Mutating a nanobody against an Actinomadura CATRA-associated protein

The target is the CATRA-Associated Small Protein domain-containing protein from Actinomadura.

Target sequence: MEKPLQAEAIGILREVLEWRLPRVRWERVERRLDDVAGALAEGDPANLRNAVYALELSGPDRAARIEDVLVLAPPPPTRERVGELVHRLESSVETPPAQVASGREDDASAG

Starting nanobody, numbered sequentially along the chain: EVQLVESGGGVVQPGGSLRLSCVASRIISELWFVAWYRQTPGNQRDWLATITYSGTTNYADSVKGRFTVSRDNAKNTVYLQMNSLRPEDTALYYCRDVLYDYWGQGTLVTVSS

Backbone model:
């Protein structure tokens, strides 16, 4: 899988964590996450791109209406699923994980 | 300000065991999806194991059967039990909250005779 597609997919998956949606919309988001999982298992980049795009479209509008509708943070199963999919995306292309802060030499005693 | 802190690294002889801990600060209210990685000098980080909040685990083939990941949700802590250690397991070990992309600073494991 190409690194740009992998990075885009991971980025959109993490955006889900910031979404605030009514309960019924979370059910649709979960189906879109299942579609991403299926496309990733099949290994077809075009299907993956389409599934990720459909997921992105399930989110809130950029100018979200939050007036009188109760919205919810992602439910626990959704959070676990996002983590699982991010992990699978990173493992399937064997790209490095997102960079941590430099200076990971907290102990210079390495022999 | 999110902190993950690994501990439990050290020097051990081949065949020995170590248990690493990954403790999350109060900023991370729950550890939803945690992964362990290791890194040797000059190489990329290698994924080792994952555990979900509900306790589902997965392992890289290179450590399957020797390493076990577990969690204690009451302590907001994830563990990596490493058994039958080999010199090639010498590395800097990291935990990561995959959901939010938070990393610990790493704990050094040295396996030498």
């Amino acid at each position: 899988m190409e690194k740009p597609l992998q990075a885009e997919a991971i980025g959109i998956l993490r955006e889900v964590l910031e979404w605030r949606l009514p309960r019924v919309r979370w059910e649709r988001v979960e189906r879109r996450l299942d579609d991403v999982a299926g496309a990733l298992a099949e290994g077809d980049p075009a299907n993956l791109r389409n599934a990720v795009y459909a997921l992105e479209l399930s989110g809130p509008d950029r100018a979200a209406r939050i007036e009188d509708v109760l919205v919810l943070a992602p439910p626990p199963p959704t959070r676990e699923r996002v983590g699982e999919l991010v992990h699978r995306l990173e493992s399937s292309v064997e790209t490095p994980p997102a960079q941590v802060a430099s200076g990971r030499e907290d102990d210079a005693s390495a022999g | 300000e999110v902190q993950l802190v690994e501990s439990g690294g050290g020097v051990v002889q081949p065949g020995g065991s170590l248990r690493l801990s990954c403790v999350a600060s109060r900023i991370i209210s729950e550890l939803w999806f945690v992964a362990w990685y290791r890194q040797t000098p000059g190489n990329q980080r290698d994924w080792l194991a994952t555990i979900t909040y509900s306790g589902t685990t997965n392992y890289a083939d290179s450590v399957k059967g020797r390493f076990t990941v577990s969690r204690d949700n009451a302590k907001n802590t994830v563990y990596l039990q490493m058994n039958s250690l080999r010199p090639e397991d010498t590395a800097l070990y990291y935990c990561r909250d995959v959901l939010y992309d938070y990393w610990g600073q790493g704990t050094l494991v040295t396996v030498s005779s």

All structures and effects here are computed predictions, and none has been confirmed by experiment.

What does D101E, in the binder's CDR3 loop, do? The mutant ranks lower than the starting design, which remains the parent sequence. D101 rests against target R14. Glutamate keeps the negative charge, yet the complex cannot be reliably modelled, so its extra length may fit poorly.

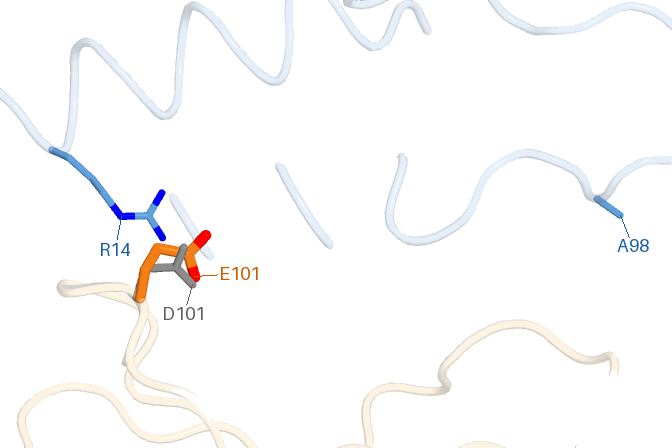
D101E beside target R14 and A98, with the old side chain gray, the new one orange and target residues blue. Only one of the repeated predictions is pictured each time, with dashes for its possible hydrogen bonds; the text goes by what most predictions agree on, which may be fewer bonds.

How do S54R in CDR2 and L99R in CDR3 fare together? Predicted affinity falls. S54 hydrogen-bonds to target E80, and L99 sits against target L17, R79 and V82. The mutant has no dependable placement. Arginine may suit that partly hydrophobic, partly positive patch badly, but either mutation could be responsible.

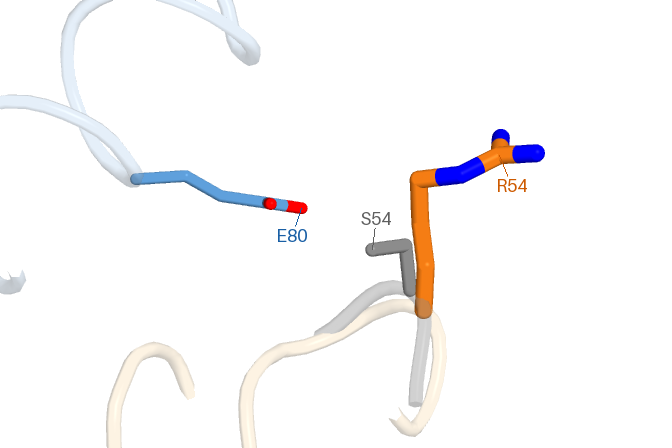
S54R shown with target E80.

What follows from F33I in CDR1? It scores below the parent sequence. F33 lies across G83, E84 and H87 on a target helix, whereas the mutant finds no convincing fit. A flat ring probably covers the space beside glycine better than a branched side chain.

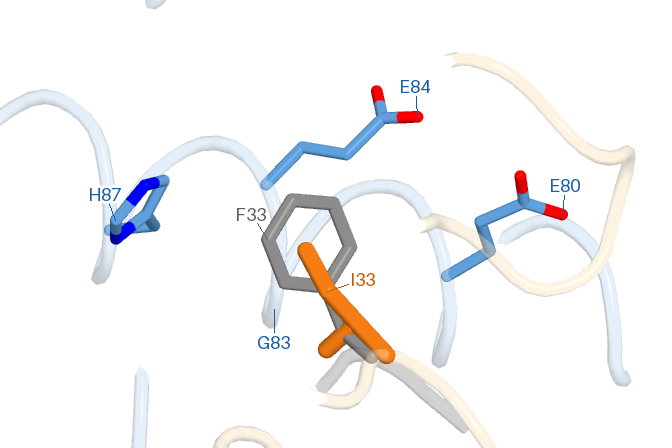
F33I with target E80, G83, E84 and H87.

What about F33L combined with D101E? This mutant is expected to be a weaker binder. It alters both the ring on the target helix and the residue beside target R14, and its position is uncertain. D101E already ranks lower alone, so leucine's share is unclear.

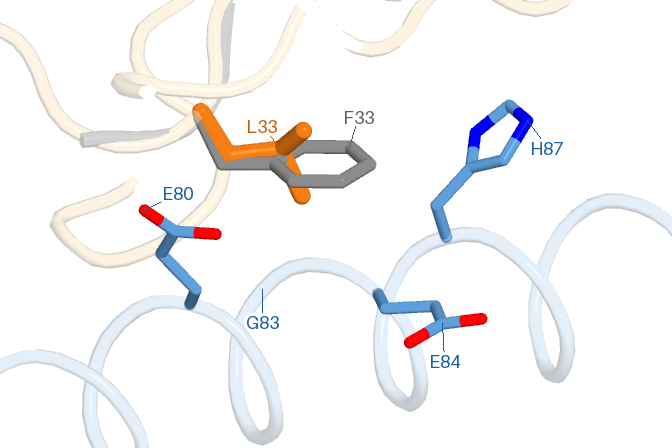
F33L with target E80, G83, E84 and H87.

How does D101N compare? It ranks higher and becomes the parent sequence. Asparagine is about the size of aspartate but neutral. The binder shifts, and N101 only grazes target R14. Removing a negative charge beside arginine might seem costly, and the contacts do not explain the gain.

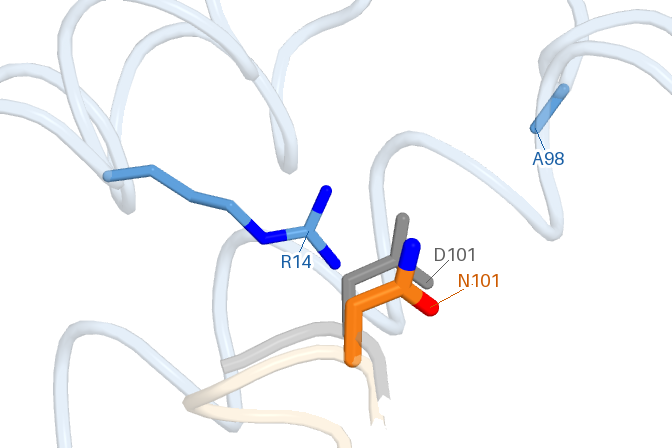
D101N with target R14 and A98.

What happens with G55Y in CDR2? Predicted affinity rises, and Y55 is kept. Neither the glycine nor the tyrosine touches the target consistently at this stage. The binder does move, so the benefit may be indirect, perhaps through the shape of the loop.

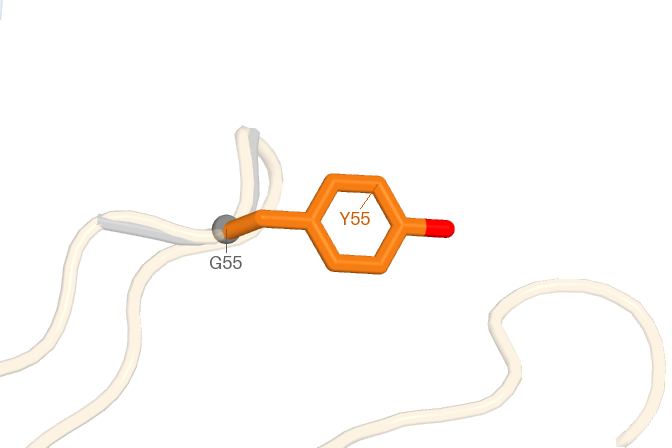
G55Y, with no target residue near enough to draw.

What does F33L do on its own? It scores far below the parent sequence. The ring that covers target G83, E84 and H87 is gone, and no reliable arrangement emerges. Since leucine is also hydrophobic, the site appears to need phenylalanine's size or aromatic face.

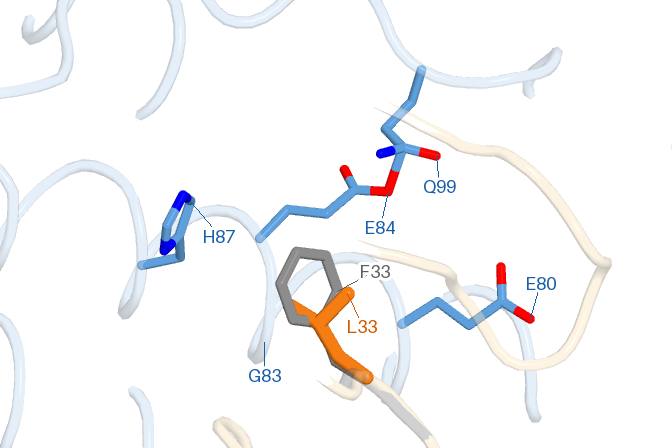
F33L with target E80, G83, E84, H87 and Q99.

Where does W32Y in CDR1 with T52P in CDR2 rank? It ranks higher, and both mutations carry forward. Y32 meets target P76 and R79 as tryptophan does, and P52 takes over threonine's contact with target E80. The binder shifts while these partners stay the same. A smaller ring or a stiffer loop could help, but the two cannot be separated.

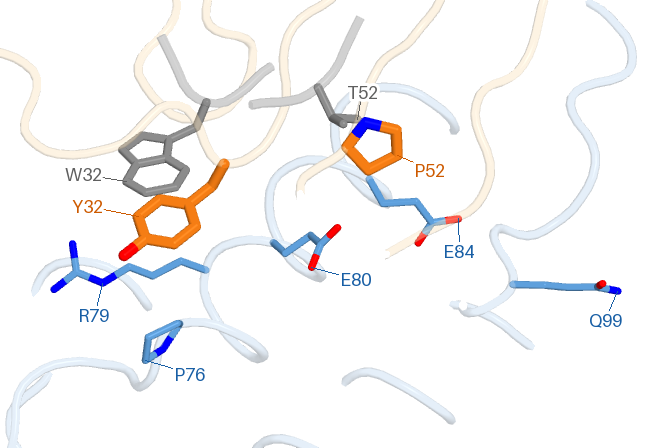
W32Y and T52P with target P76, R79, E80 and E84.

What comes of the neighbouring CDR1 mutations Y32F and F33V? Predicted affinity falls steeply. Position 32, beside target P76 and R79, loses a hydroxyl, while position 33 loses its ring over target G83, E84 and H87. The new contacts are uncertain, though the earlier mutants at 33 make valine the likelier cause.

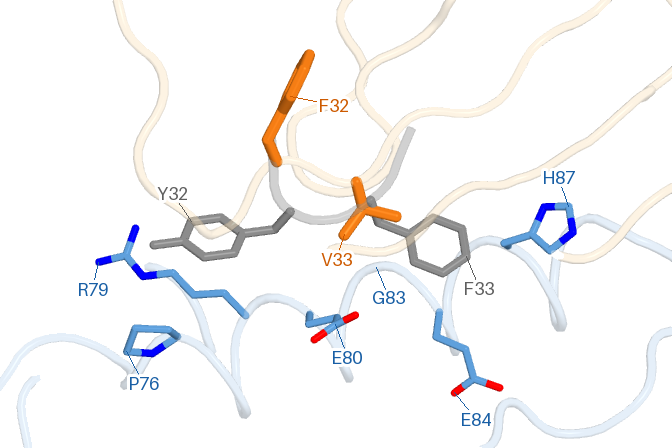
Y32F and F33V with target P76, R79, G83, E84 and H87.

How does Y53H in CDR2 fare alongside L99I in CDR3? The mutant ranks far lower. H53 keeps a backbone hydrogen bond to target E80 but loses tyrosine's packing there. I99 retains its contacts with target R14, L17 and R79 but trades V82 for E80. As the binder moves, Y32 slides from target R79 to E80, and V98 from target V86 to G83. Poorer hydrophobic packing may contribute, though neither mutation is tested alone.

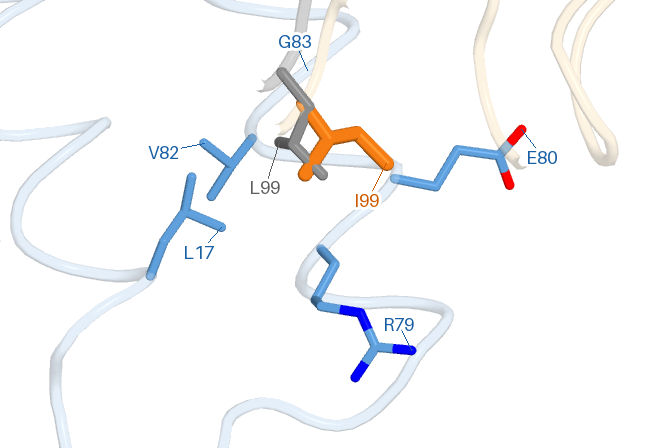
L99I with target L17, R79, E80, V82 and G83.

What is the effect of Y55D with N58M, both in CDR2? The mutant is expected to be a much weaker binder. In the current parent sequence, Y55 makes a backbone hydrogen bond to target E80 and lies against target E80, R81, E84 and A98, while N58 has no lasting contact. The mutant cannot be placed with confidence. Replacing a ring with a negative charge near two glutamates is a plausible cause, although M58 may contribute.

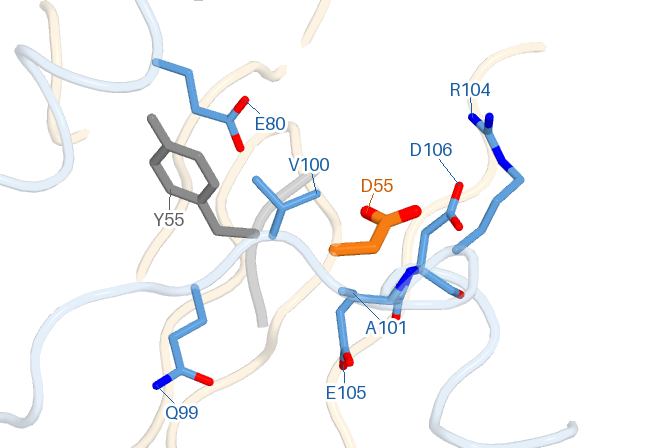
Y55D with target residues including E80, Q99, V100 and R104.

And Y32L in CDR1 with V98I in CDR3? This pair scores far below the parent sequence. In the shifted complex, L32 holds on to target R79 but loses P76. I98 keeps the backbone hydrogen bond to target R14 and the contact with V86, but exchanges target H87 for G83. Either the missing ring or the added bulk could account for the drop.

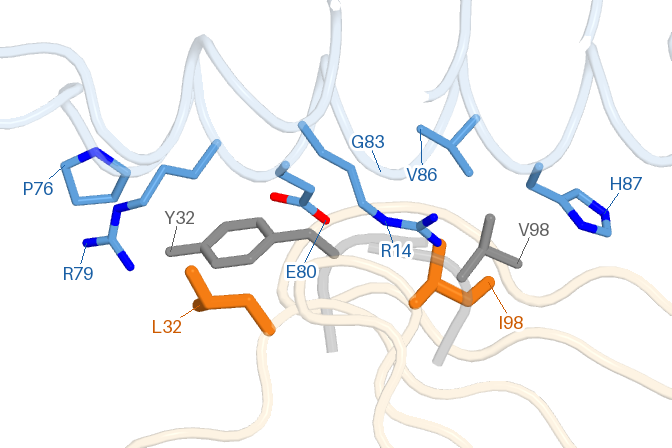
Y32L and V98I with target R14, P76, R79, G83, V86 and H87.

What does P52Y do in CDR2? Predicted affinity falls sharply. Proline sits against target E80, and with tyrosine there is no trustworthy model of the complex. Both threonine and proline are accommodated here, which suggests that a large ring crowds the site.

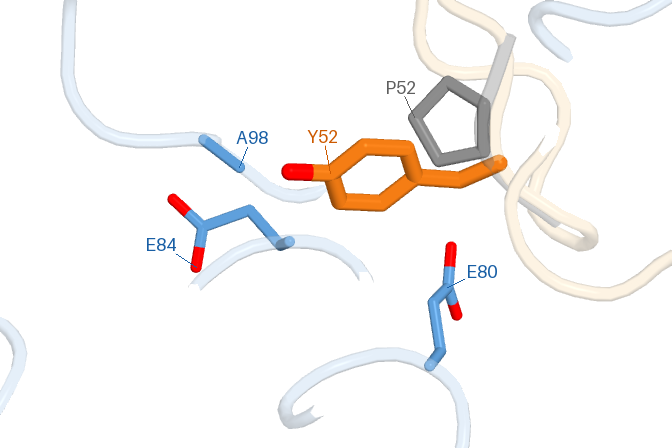
P52Y with target E80, E84 and A98.

How do T56I in CDR2 and L99A in CDR3 perform? The mutant is expected to be a stronger binder and becomes the parent sequence. T56 only brushes target Q99 and V100, and I56 has no consistent partner. A99 keeps the backbone hydrogen bond to target R14 and the contact with V82, giving up L17 and R79. The binder resettles, bringing Y32 onto target E80, V98 onto target G83 and Y100 onto target R79. The smaller alanine may let its neighbours approach, but T56I could share the credit.

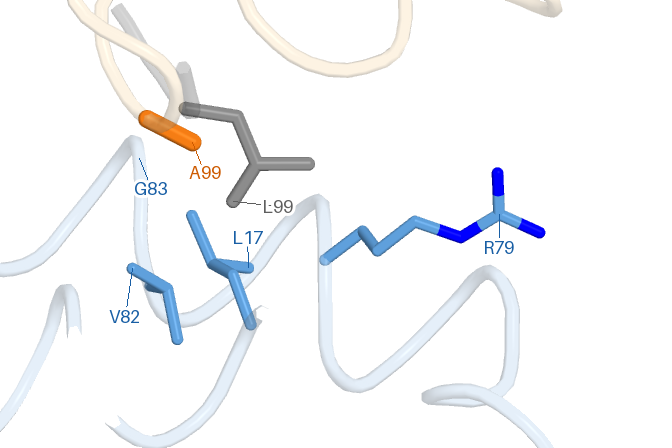
L99A with target L17, R79, V82 and G83.

What results from Y32Q in CDR1 and V98S in CDR3? The mutant ranks far lower. Y32 covers target P76, R79 and E80, while V98 nestles against target G83, V86 and H87. The smaller polar replacements give no reliable fit, probably because one or both remove useful packing surface.

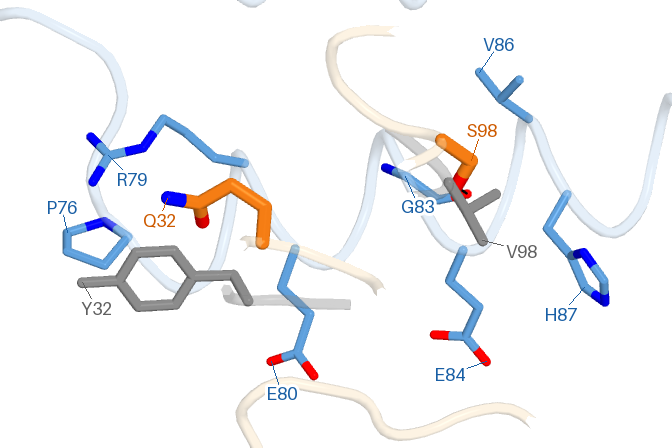
Y32Q and V98S with target P76, R79, E80, G83, V86 and H87.

How does Y32F fare when paired with P52L? It scores below the parent sequence. F32 stays on target P76 and R79 but leaves E80, while L52 presses on target E80, which proline by now only skims. The binder shifts and A99 loses target V82. These losses may outweigh leucine's closer contact, with neither mutation clearly to blame.

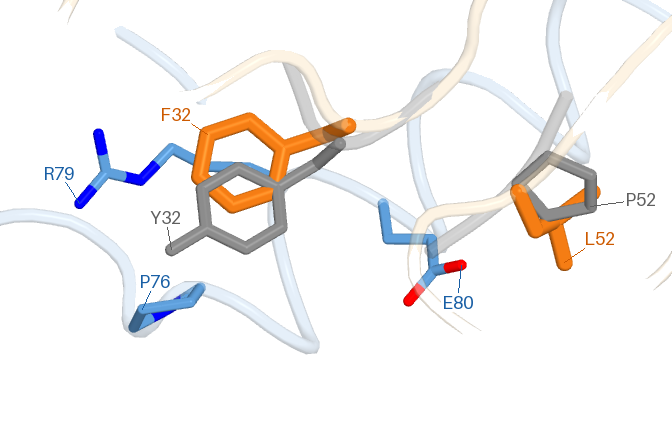
Y32F and P52L with target P76, R79 and E80.

What do A99E and N101H do together in CDR3? Predicted affinity falls a long way. A99 touches target V82, and both A99 and N101 contact target R14. The mutant's placement is unresolved. Glutamate may be unwelcome beside hydrophobic V82, or histidine may fit poorly against R14.

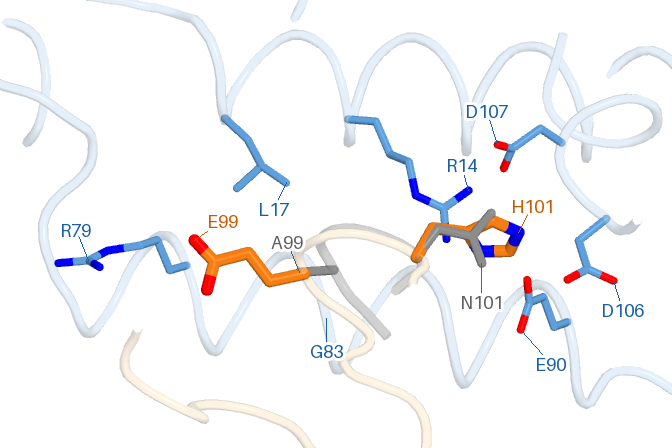
A99E and N101H with target R14, L17, R79, G83 and E90.

The best design carries W32Y, T52P, G55Y, T56I, L99A and D101N. It ranks far higher than the start, and its interface is predicted with confidence.

Final sequence: EVQLVESGGGVVQPGGSLRLSCVASRIISELYFVAWYRQTPGNQRDWLATIPYSYITNYADSVKGRFTVSRDNAKNTVYLQMNSLRPEDTALYYCRDVAYNYWGQGTLVTVSS

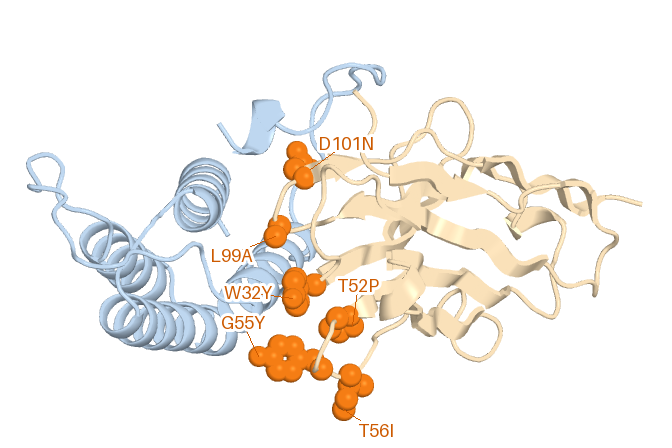
The whole final complex, with the target pale blue, the binder pale orange and side chains that differ from the start as orange spheres.

The predictions favor a binder that lays aromatic rings along the target's helical surface from P76 to H87. The clearest preference is phenylalanine at binder position 33, over target G83, E84 and H87, with binder W47 and T50 also meeting H87. Tyrosine is favored at 32, against target P76, R79 and E80, though that evidence comes from paired mutations. Around target E80, the favored CDR2 has a compact residue at 52, hydrogen bonds from Y53 and S54, and tyrosine at 55.

In CDR3, the predictions favor valine at 98 and alanine at 99, both making backbone hydrogen bonds to target R14, followed by Y100 against target L17 and R79 and a neutral asparagine at 101. Modelled salt bridges join binder E30 to target R79 and binder R96 to target E90, although neither is tested by mutation. The predictions argue against aliphatic replacements at 33, a large ring at 52 and glutamate at 101. Less directly, they also disfavor losing the ring at 32, aspartate at 55, isoleucine or serine at 98, and either charge at 99.